An arginine, long and positively charged, stands on a helix of the target, a YCII-related domain-containing protein from Bacillota. The site around it takes in further helical residues, parts of several strands and a proline-bearing loop. The binder is a nanobody of 118 residues. All structures and binding effects here are predictions from modelled interfaces, not measurements.

Target sequence: MSENNSTPSGKMHFMLWSTPARATFRQDMTEEERNIMTQHVAYWTDKQTQGIALVFGPVLKNPAAPNGLGIVEAENEAQVSKWIAEDPAVIGGVMTTEFYPMLATLPKSYPRS

Starting nanobody: QVQLVETGGGLVQAGGSLRLSCATSGFISDDYSMGWYRQAPGKERELVASIVLGDIAYYADSVKGRFTISRDNAKNTISLEMNSLKPDDTAVYYCNIDNLLLFGSSNWGQGTQVTVSS

Predicted complex (target, then binder):
Amino acid sequence: MSENNSTPSGKMHFMLWSTPARATFRQDMTEEERNIMTQHVAYWTDKQTQGIALVFGPVLKNPAAPNGLGIVEAENEAQVSKWIAEDPAVIGGVMTTEFYPMLATLPKSYPRS
Amino acid sequence: QVQLVETGGGLVQAGGSLRLSCATSGFISDDYSMGWYRQAPGKERELVASIVLGDIAYYADSVKGRFTISRDNAKNTISLEMNSLKPDDTAVYYCNIDNLLLFGSSNWGQGTQVTVSS
């Protein structure tokens, strides 16, 4: 679990993978669902400004039905579970999100805006 | 909100060509996906072609090699060149602009009818 030497920050990293609740979501999104997704983007953008979310955005493997990807720094899995549970897209039932621990290497001097 | 106006539809013989055009009312950033969908009677709306991440084009398998999507940012238009048309291409064609971070939007044009006679 266990190798502090594999990350410069000493923090744990997790990959988040989000799936829309239906395959047609991009094509038939309602105005209410669009509002929820606006809150969702604001939520993770705020996590980026805190240095928690290192990367987030859609993965266009299939542009008709994209998935969401996030990479986060966290102290433990409980933090990640809490952040996912508080995500407006999860609360609103428009996306489901799973997460997996990962080992990440980061550039020694990568900046945050 | 960006308004969308589709033009260029019509009646054409199988094997023929049409060019659809979509005029947009506002500036569109590279964070947006632009594309064409179609809907035949009794069927769900399906993605035909899109431009994502500025320049990457995607096509439905049924139209690959026959259709070409392009954009002209100076004129705020996106176009669909349709060649080797088949009766199965008959549908209302819709221009769409999606915010990729939102996984889509409800920002659709009114549609233009394409009818391909055999």

Residues are numbered sequentially along each chain, not by an antibody scheme. Each mutation is made in the nanobody, on the best design so far, called the current lead. At the outset, CDR3 reaches target Arg26, Met37, Val41 and their surroundings, CDR2 meets Leu60 and Pro63, CDR1 touches Arg26, and the framework rests against Gln27 and Ala64.

Were the binder to carry Val52Gly in CDR2, how would it fare against the current lead? Likely worse. Val52 rests against target Leu60, whereas the mutant cannot be placed reliably on the target. Glycine removes the nonpolar side chain and makes the backbone more flexible, and either change could undermine this hydrophobic contact.

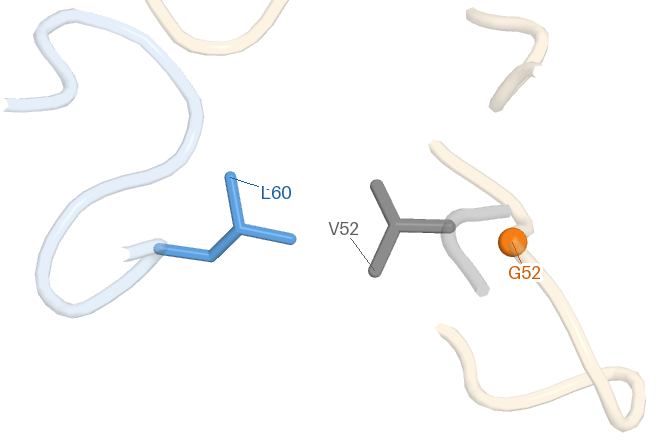
Val52Gly, overlaid on the earlier pose beside target Leu60, with the old side chain gray, the new residue orange and target residues blue. These views use one predicted model apiece and draw its polar contacts as dashes; the description keeps to bonds found in a majority of the models.

If Ser33Glu is introduced in CDR1, does predicted binding go down? No, it holds about steady. Ser33 hydrogen-bonds to target Arg26, and glutamate instead lies against that arginine and forms a salt bridge. However, binder Asp98 loses its close packing with Arg26, so the gain and loss may cancel. The lead keeps serine.

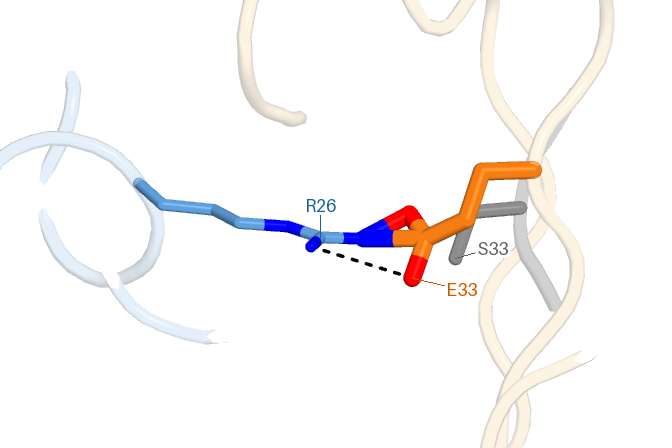
Ser33Glu beside target Arg26.

In the model, do Leu53Glu in CDR2 and Gly104Arg and Ser106Gly in CDR3 together tighten or loosen the complex? They loosen it. In the lead, Leu53 contacts target Leu60, Gly104 grazes Arg26 and Met29, and Ser106 has no consistent partner. The mutant's placement is uncertain. An acid facing a leucine, or an arginine facing another arginine, could be costly, but the effects cannot be separated.

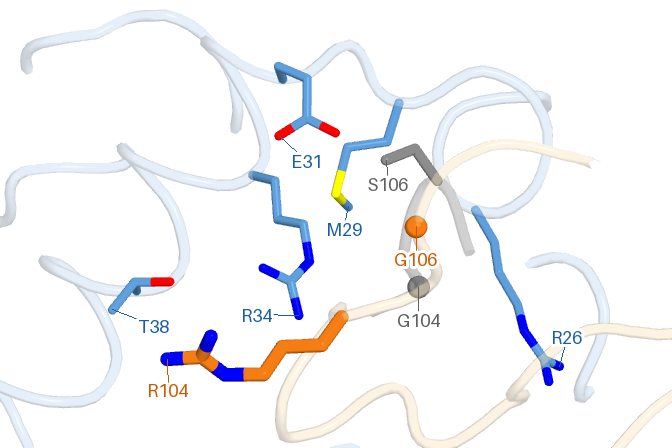
Gly104Arg and Ser106Gly on the earlier pose, with target Arg26, Met29, Glu31, Arg34 and Thr38.

Would a CDR3 mutant carrying Asp98Ala, Leu102Asn and Phe103Pro be preferred over the current lead? No, the lead is predicted to bind better. Asp98 forms a salt bridge with target Arg26, and Leu102 lies against Met37, Thr38 and Val41. Phe103 occupies a largely nonpolar pocket lined by target Pro20, Phe25, Met37, Pro58, Pro66, Asn67, Gly68 and Met95. The mutant gives up a charge and much hydrophobic surface at once, which may be why it finds no dependable fit.

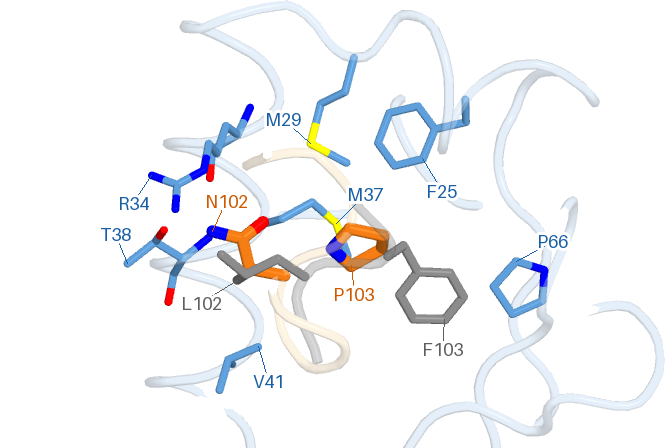
Phe103Pro and Leu102Asn on the earlier pose, with target residues including Phe25, Met37, Val41 and Pro66.

How would the binder fare with Asp98Ser alone? Likely worse than the current lead, with no trustworthy binding arrangement. Serine can form hydrogen bonds, but it is shorter than aspartate and uncharged, so it cannot reproduce the salt bridge to target Arg26. This suggests that the negative charge matters here.

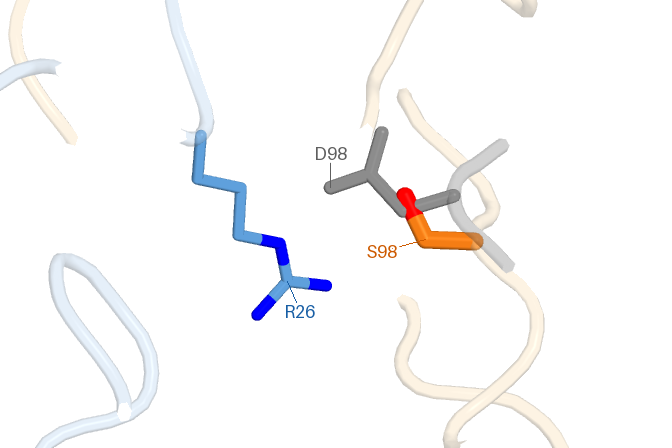
Asp98Ser beside target Arg26.

Does modelled binding go down when CDR3 takes Leu100Phe? Yes, it drops. Leu100 sits against target Leu60, and with phenylalanine the model no longer settles on a convincing complex. Both side chains are hydrophobic, so the size or shape of the rigid ring is the more plausible problem.

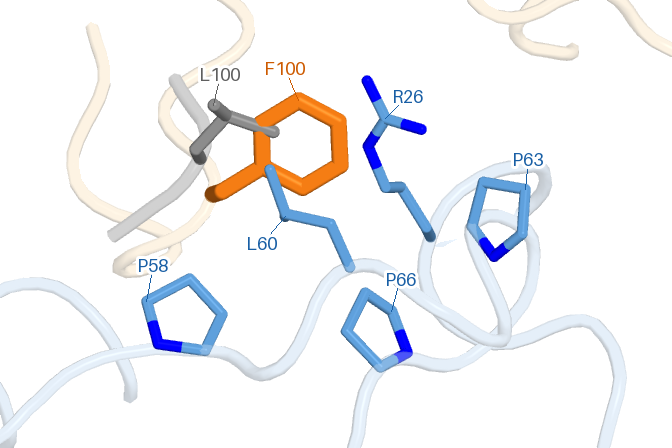
Leu100Phe with target Arg26, Pro58, Leu60, Pro63 and Pro66.

Does Ser50Lys in CDR2 tighten or loosen the computed complex? It loosens it. Ser50 only brushes target Pro63, yet the lysine mutant has no well-defined position on the target. A long, charged side chain may lack room here, or be repelled by target Arg26 nearby. Even a residue that makes little contact may be hard to replace.

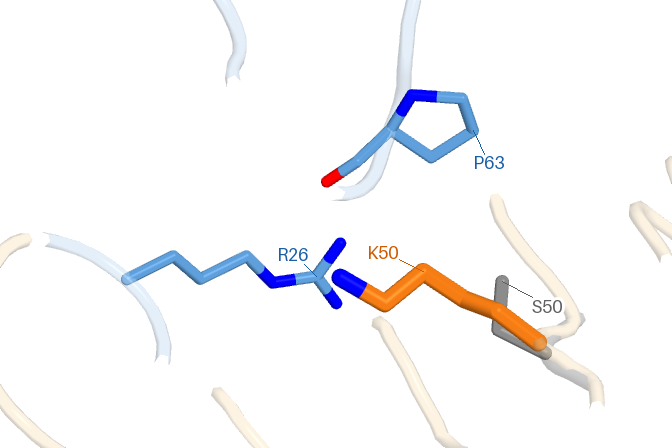
Ser50Lys on the earlier pose, with target Arg26 and Pro63.

Would the Tyr58Thr mutant, also in CDR2, be preferred for engaging the target? No, the current lead has the better predicted binding. Tyr58 lies against target Pro63, and aromatic rings often pair well with proline. Threonine is probably too short to supply that surface, and the mutant's docking is unreliable.

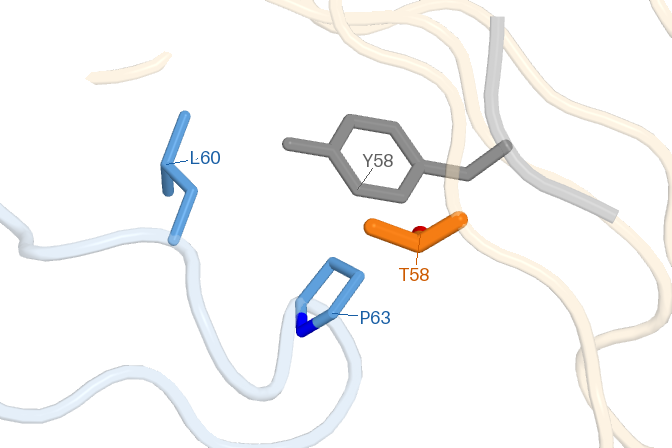
Tyr58Thr with target Leu60 and Pro63.

Were CDR3 to carry Phe103Met, how would the binder compare with the current lead? It is predicted to bind better. Methionine keeps the pocket contacts with target Pro20, Met37, Pro66, Asn67 and Met95, while giving up those with Phe25, Pro58 and Gly68. A shorter reach across the pocket does not itself explain a gain, but a flexible nonpolar chain may fit with less strain than a ring. This mutant becomes the lead.

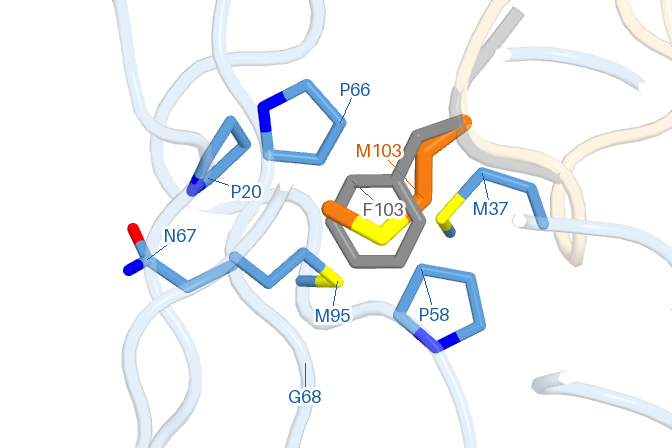
Phe103Met among target Pro20, Met37, Pro58, Pro66, Asn67, Gly68 and Met95.

With Ser106Asn in CDR3, does predicted binding go down? No, it goes up. In the lead as now modelled, Ser106 touches target Thr30 and Arg34 and hydrogen-bonds to Glu31. Asparagine retains only the contact with Arg34. Its amide suits such polar surroundings, though the contacts do not account for the improvement. The mutation is carried forward.

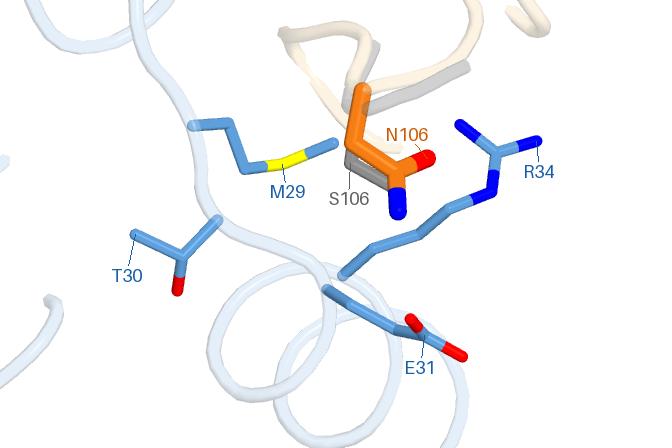
Ser106Asn with target Met29, Thr30, Glu31 and Arg34.

In the model, does Ile56Leu in CDR2 tighten or loosen the complex? Neither; it is essentially unchanged. The two side chains are alike in size and chemistry, and neither makes lasting contact with the target, so a neutral result is unsurprising. Isoleucine stays.

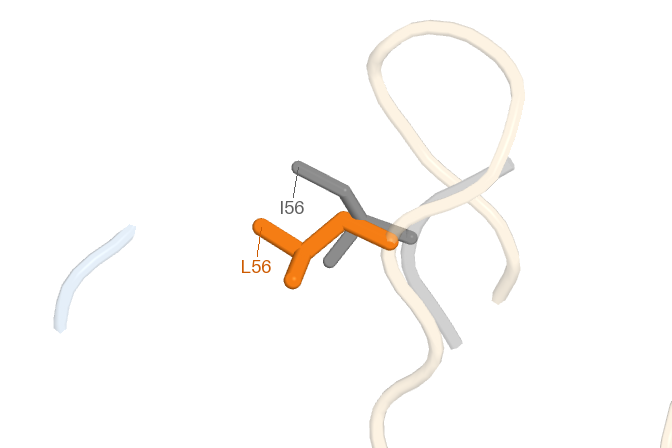
Ile56Leu, with no target residue close enough to be drawn.

Would the Ser105Asp mutant in CDR3 be preferred over the current lead? No, the lead is expected to bind better. The backbone of Ser105 hydrogen-bonds to the backbone of target Arg26, whereas aspartate has no stable target contact and the nanobody shifts. Binder Ser33 and Tyr37 lose their hydrogen bonds to Arg26, and Leu101 leaves target Val41. In exchange, Tyr37 gains a hydrogen bond to target Gln27 and contact with Ala64, and Val52 reaches Pro63, apparently too little to compensate. Placing an acid near an arginine does not guarantee a salt bridge.

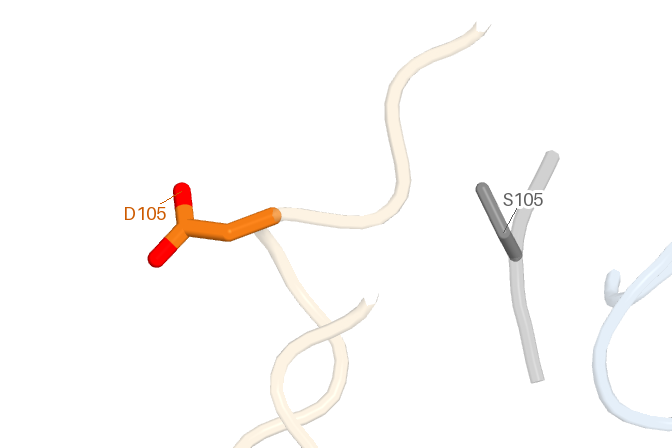
Ser105Asp with the old binder overlaid on the new pose and no target residue close enough to be drawn.

How would a binder with Val52Leu in CDR2 and Leu100Pro and Leu101Gln in CDR3 fare? Likely better than the current lead. Leu52 keeps valine's contact with target Leu60 and extends to Pro63. Pro100 gives up Leu60 and only skims Pro58, while Gln101 lies against Val41 as leucine did. Elsewhere, binder Asn96 gains a hydrogen bond to target Arg26, Leu53 leaves Leu60, and Asn106 loses its packing against Arg34. Wider nonpolar coverage or a stiffer CDR3 could help, but no single mutation can be credited. All three enter the lead.

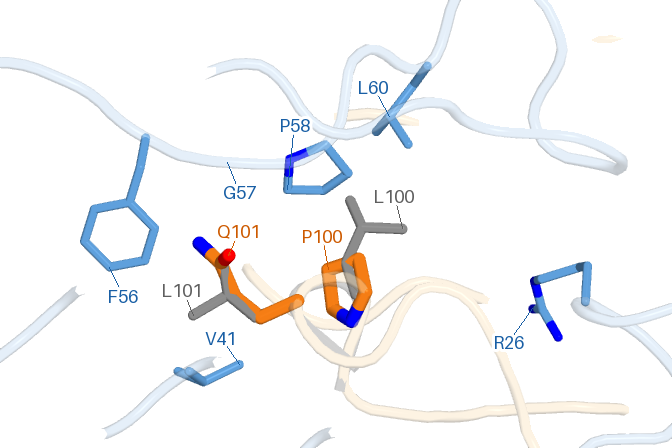
Leu101Gln and Leu100Pro with target Arg26, Val41, Phe56, Gly57, Pro58 and Leu60.

If Met103Phe is introduced into this lead, does computed binding go down? Yes, it drops sharply. The ring reaches target Phe25 and Pro58 and keeps Met37, Pro66, Asn67, Gly68 and Met95, but loses Pro20. Methionine is thus favored in both backgrounds, and it contacts Pro20 in both. The starting phenylalanine also touched Pro20, however, so overall fit is a likelier explanation than that contact alone. Methionine stays.

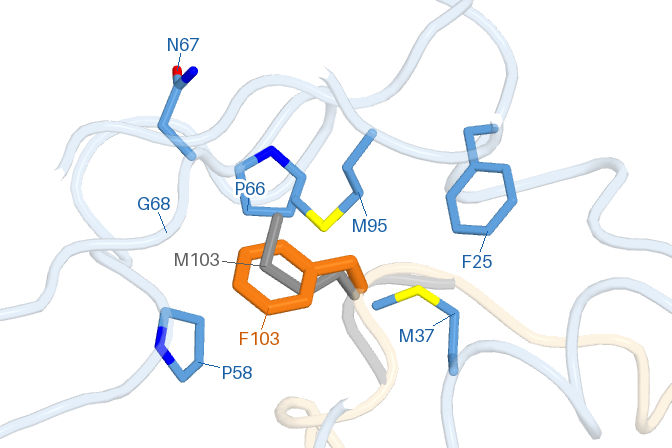
Met103Phe among target Phe25, Met37, Pro58, Pro66, Asn67, Gly68 and Met95.

Does Ser105Ala tighten or loosen the modelled complex? It loosens it greatly, and no credible arrangement emerges. Alanine could in principle make the same backbone hydrogen bond to target Arg26, so that contact does not explain the loss. Since aspartate also fares worse, serine's small hydroxyl-bearing side chain may help hold the loop in shape.

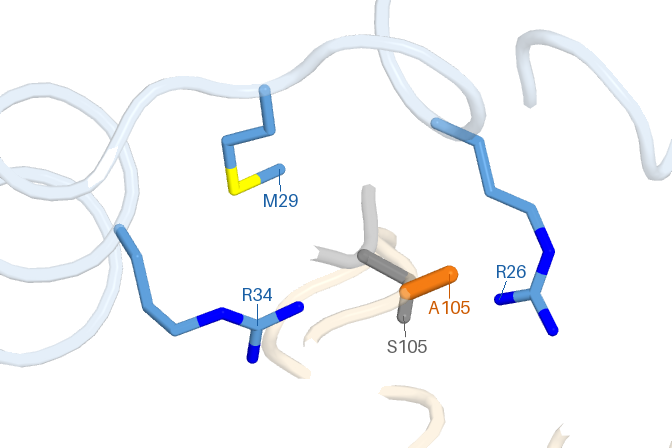
Ser105Ala with target Arg26, Met29 and Arg34.

Would a CDR3 mutant with Asn96Ser, Gly104Ser and Asn106His be preferred over the current lead? No, the lead is predicted to bind far better. There, Asn96 hydrogen-bonds to target Arg26, Gly104 lightly touches Phe25, Arg26 and Met29, and Asn106 now rests on Met29 and hydrogen-bonds to Arg34. The mutant cannot be positioned with any certainty. Disrupted hydrogen bonds or crowding at the former glycine could be responsible, but none of these mutations is tested alone.

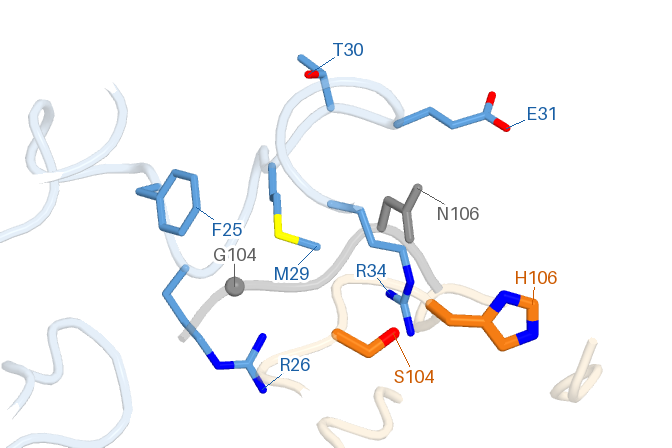
Asn106His and Gly104Ser on the earlier pose, with target Phe25, Arg26, Met29, Thr30, Glu31 and Arg34.

The best design overall carries Val52Leu, Leu100Pro, Leu101Gln, Phe103Met and Ser106Asn. It is predicted to bind far better than the starting nanobody, and its interface is modelled with confidence.

Final nanobody: QVQLVETGGGLVQAGGSLRLSCATSGFISDDYSMGWYRQAPGKERELVASILLGDIAYYADSVKGRFTISRDNAKNTISLEMNSLKPDDTAVYYCNIDNPQLMGSNNWGQGTQVTVSS

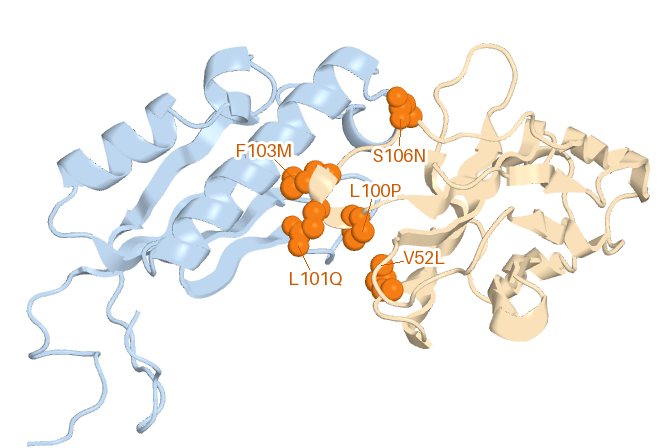
The whole final complex, with the target pale blue, the binder pale orange and side chains that differ from the start as orange spheres.

For this target, the predictions favor a flexible nonpolar side chain in the pocket around Pro20, Met37, Pro66 and Met95, with methionine at binder position 103 preferred to phenylalanine. Beside it, binder Leu102 and Gln101 cover the helical surface at target Arg34, Met37 and Val41. The target loop holding Leu60, Pro63 and Ala64 suits aliphatic and aromatic partners, supplied by binder Leu47, Leu52 and Tyr58.

The target's arginines call for well-placed polar groups. Arg26 hydrogen-bonds with binder Tyr37, Asn96 and the backbone of Ser105, while framework Trp108 contacts neighboring Gln27 and bonds to its backbone. Target Arg34 hydrogen-bonds with binder Asn106 and forms a salt bridge with Asp98, which pairs with Arg26 in the starting design.

The predictions argue against glycine at binder position 52, threonine at 58, lysine at 50, phenylalanine at 100, and losing the acid at 98 or the serine at 105. Gly104 is prudently kept too, although its replacements fare worse only alongside other mutations. Throughout, the models favor side chains that fit their surroundings over those that merely add bulk or charge.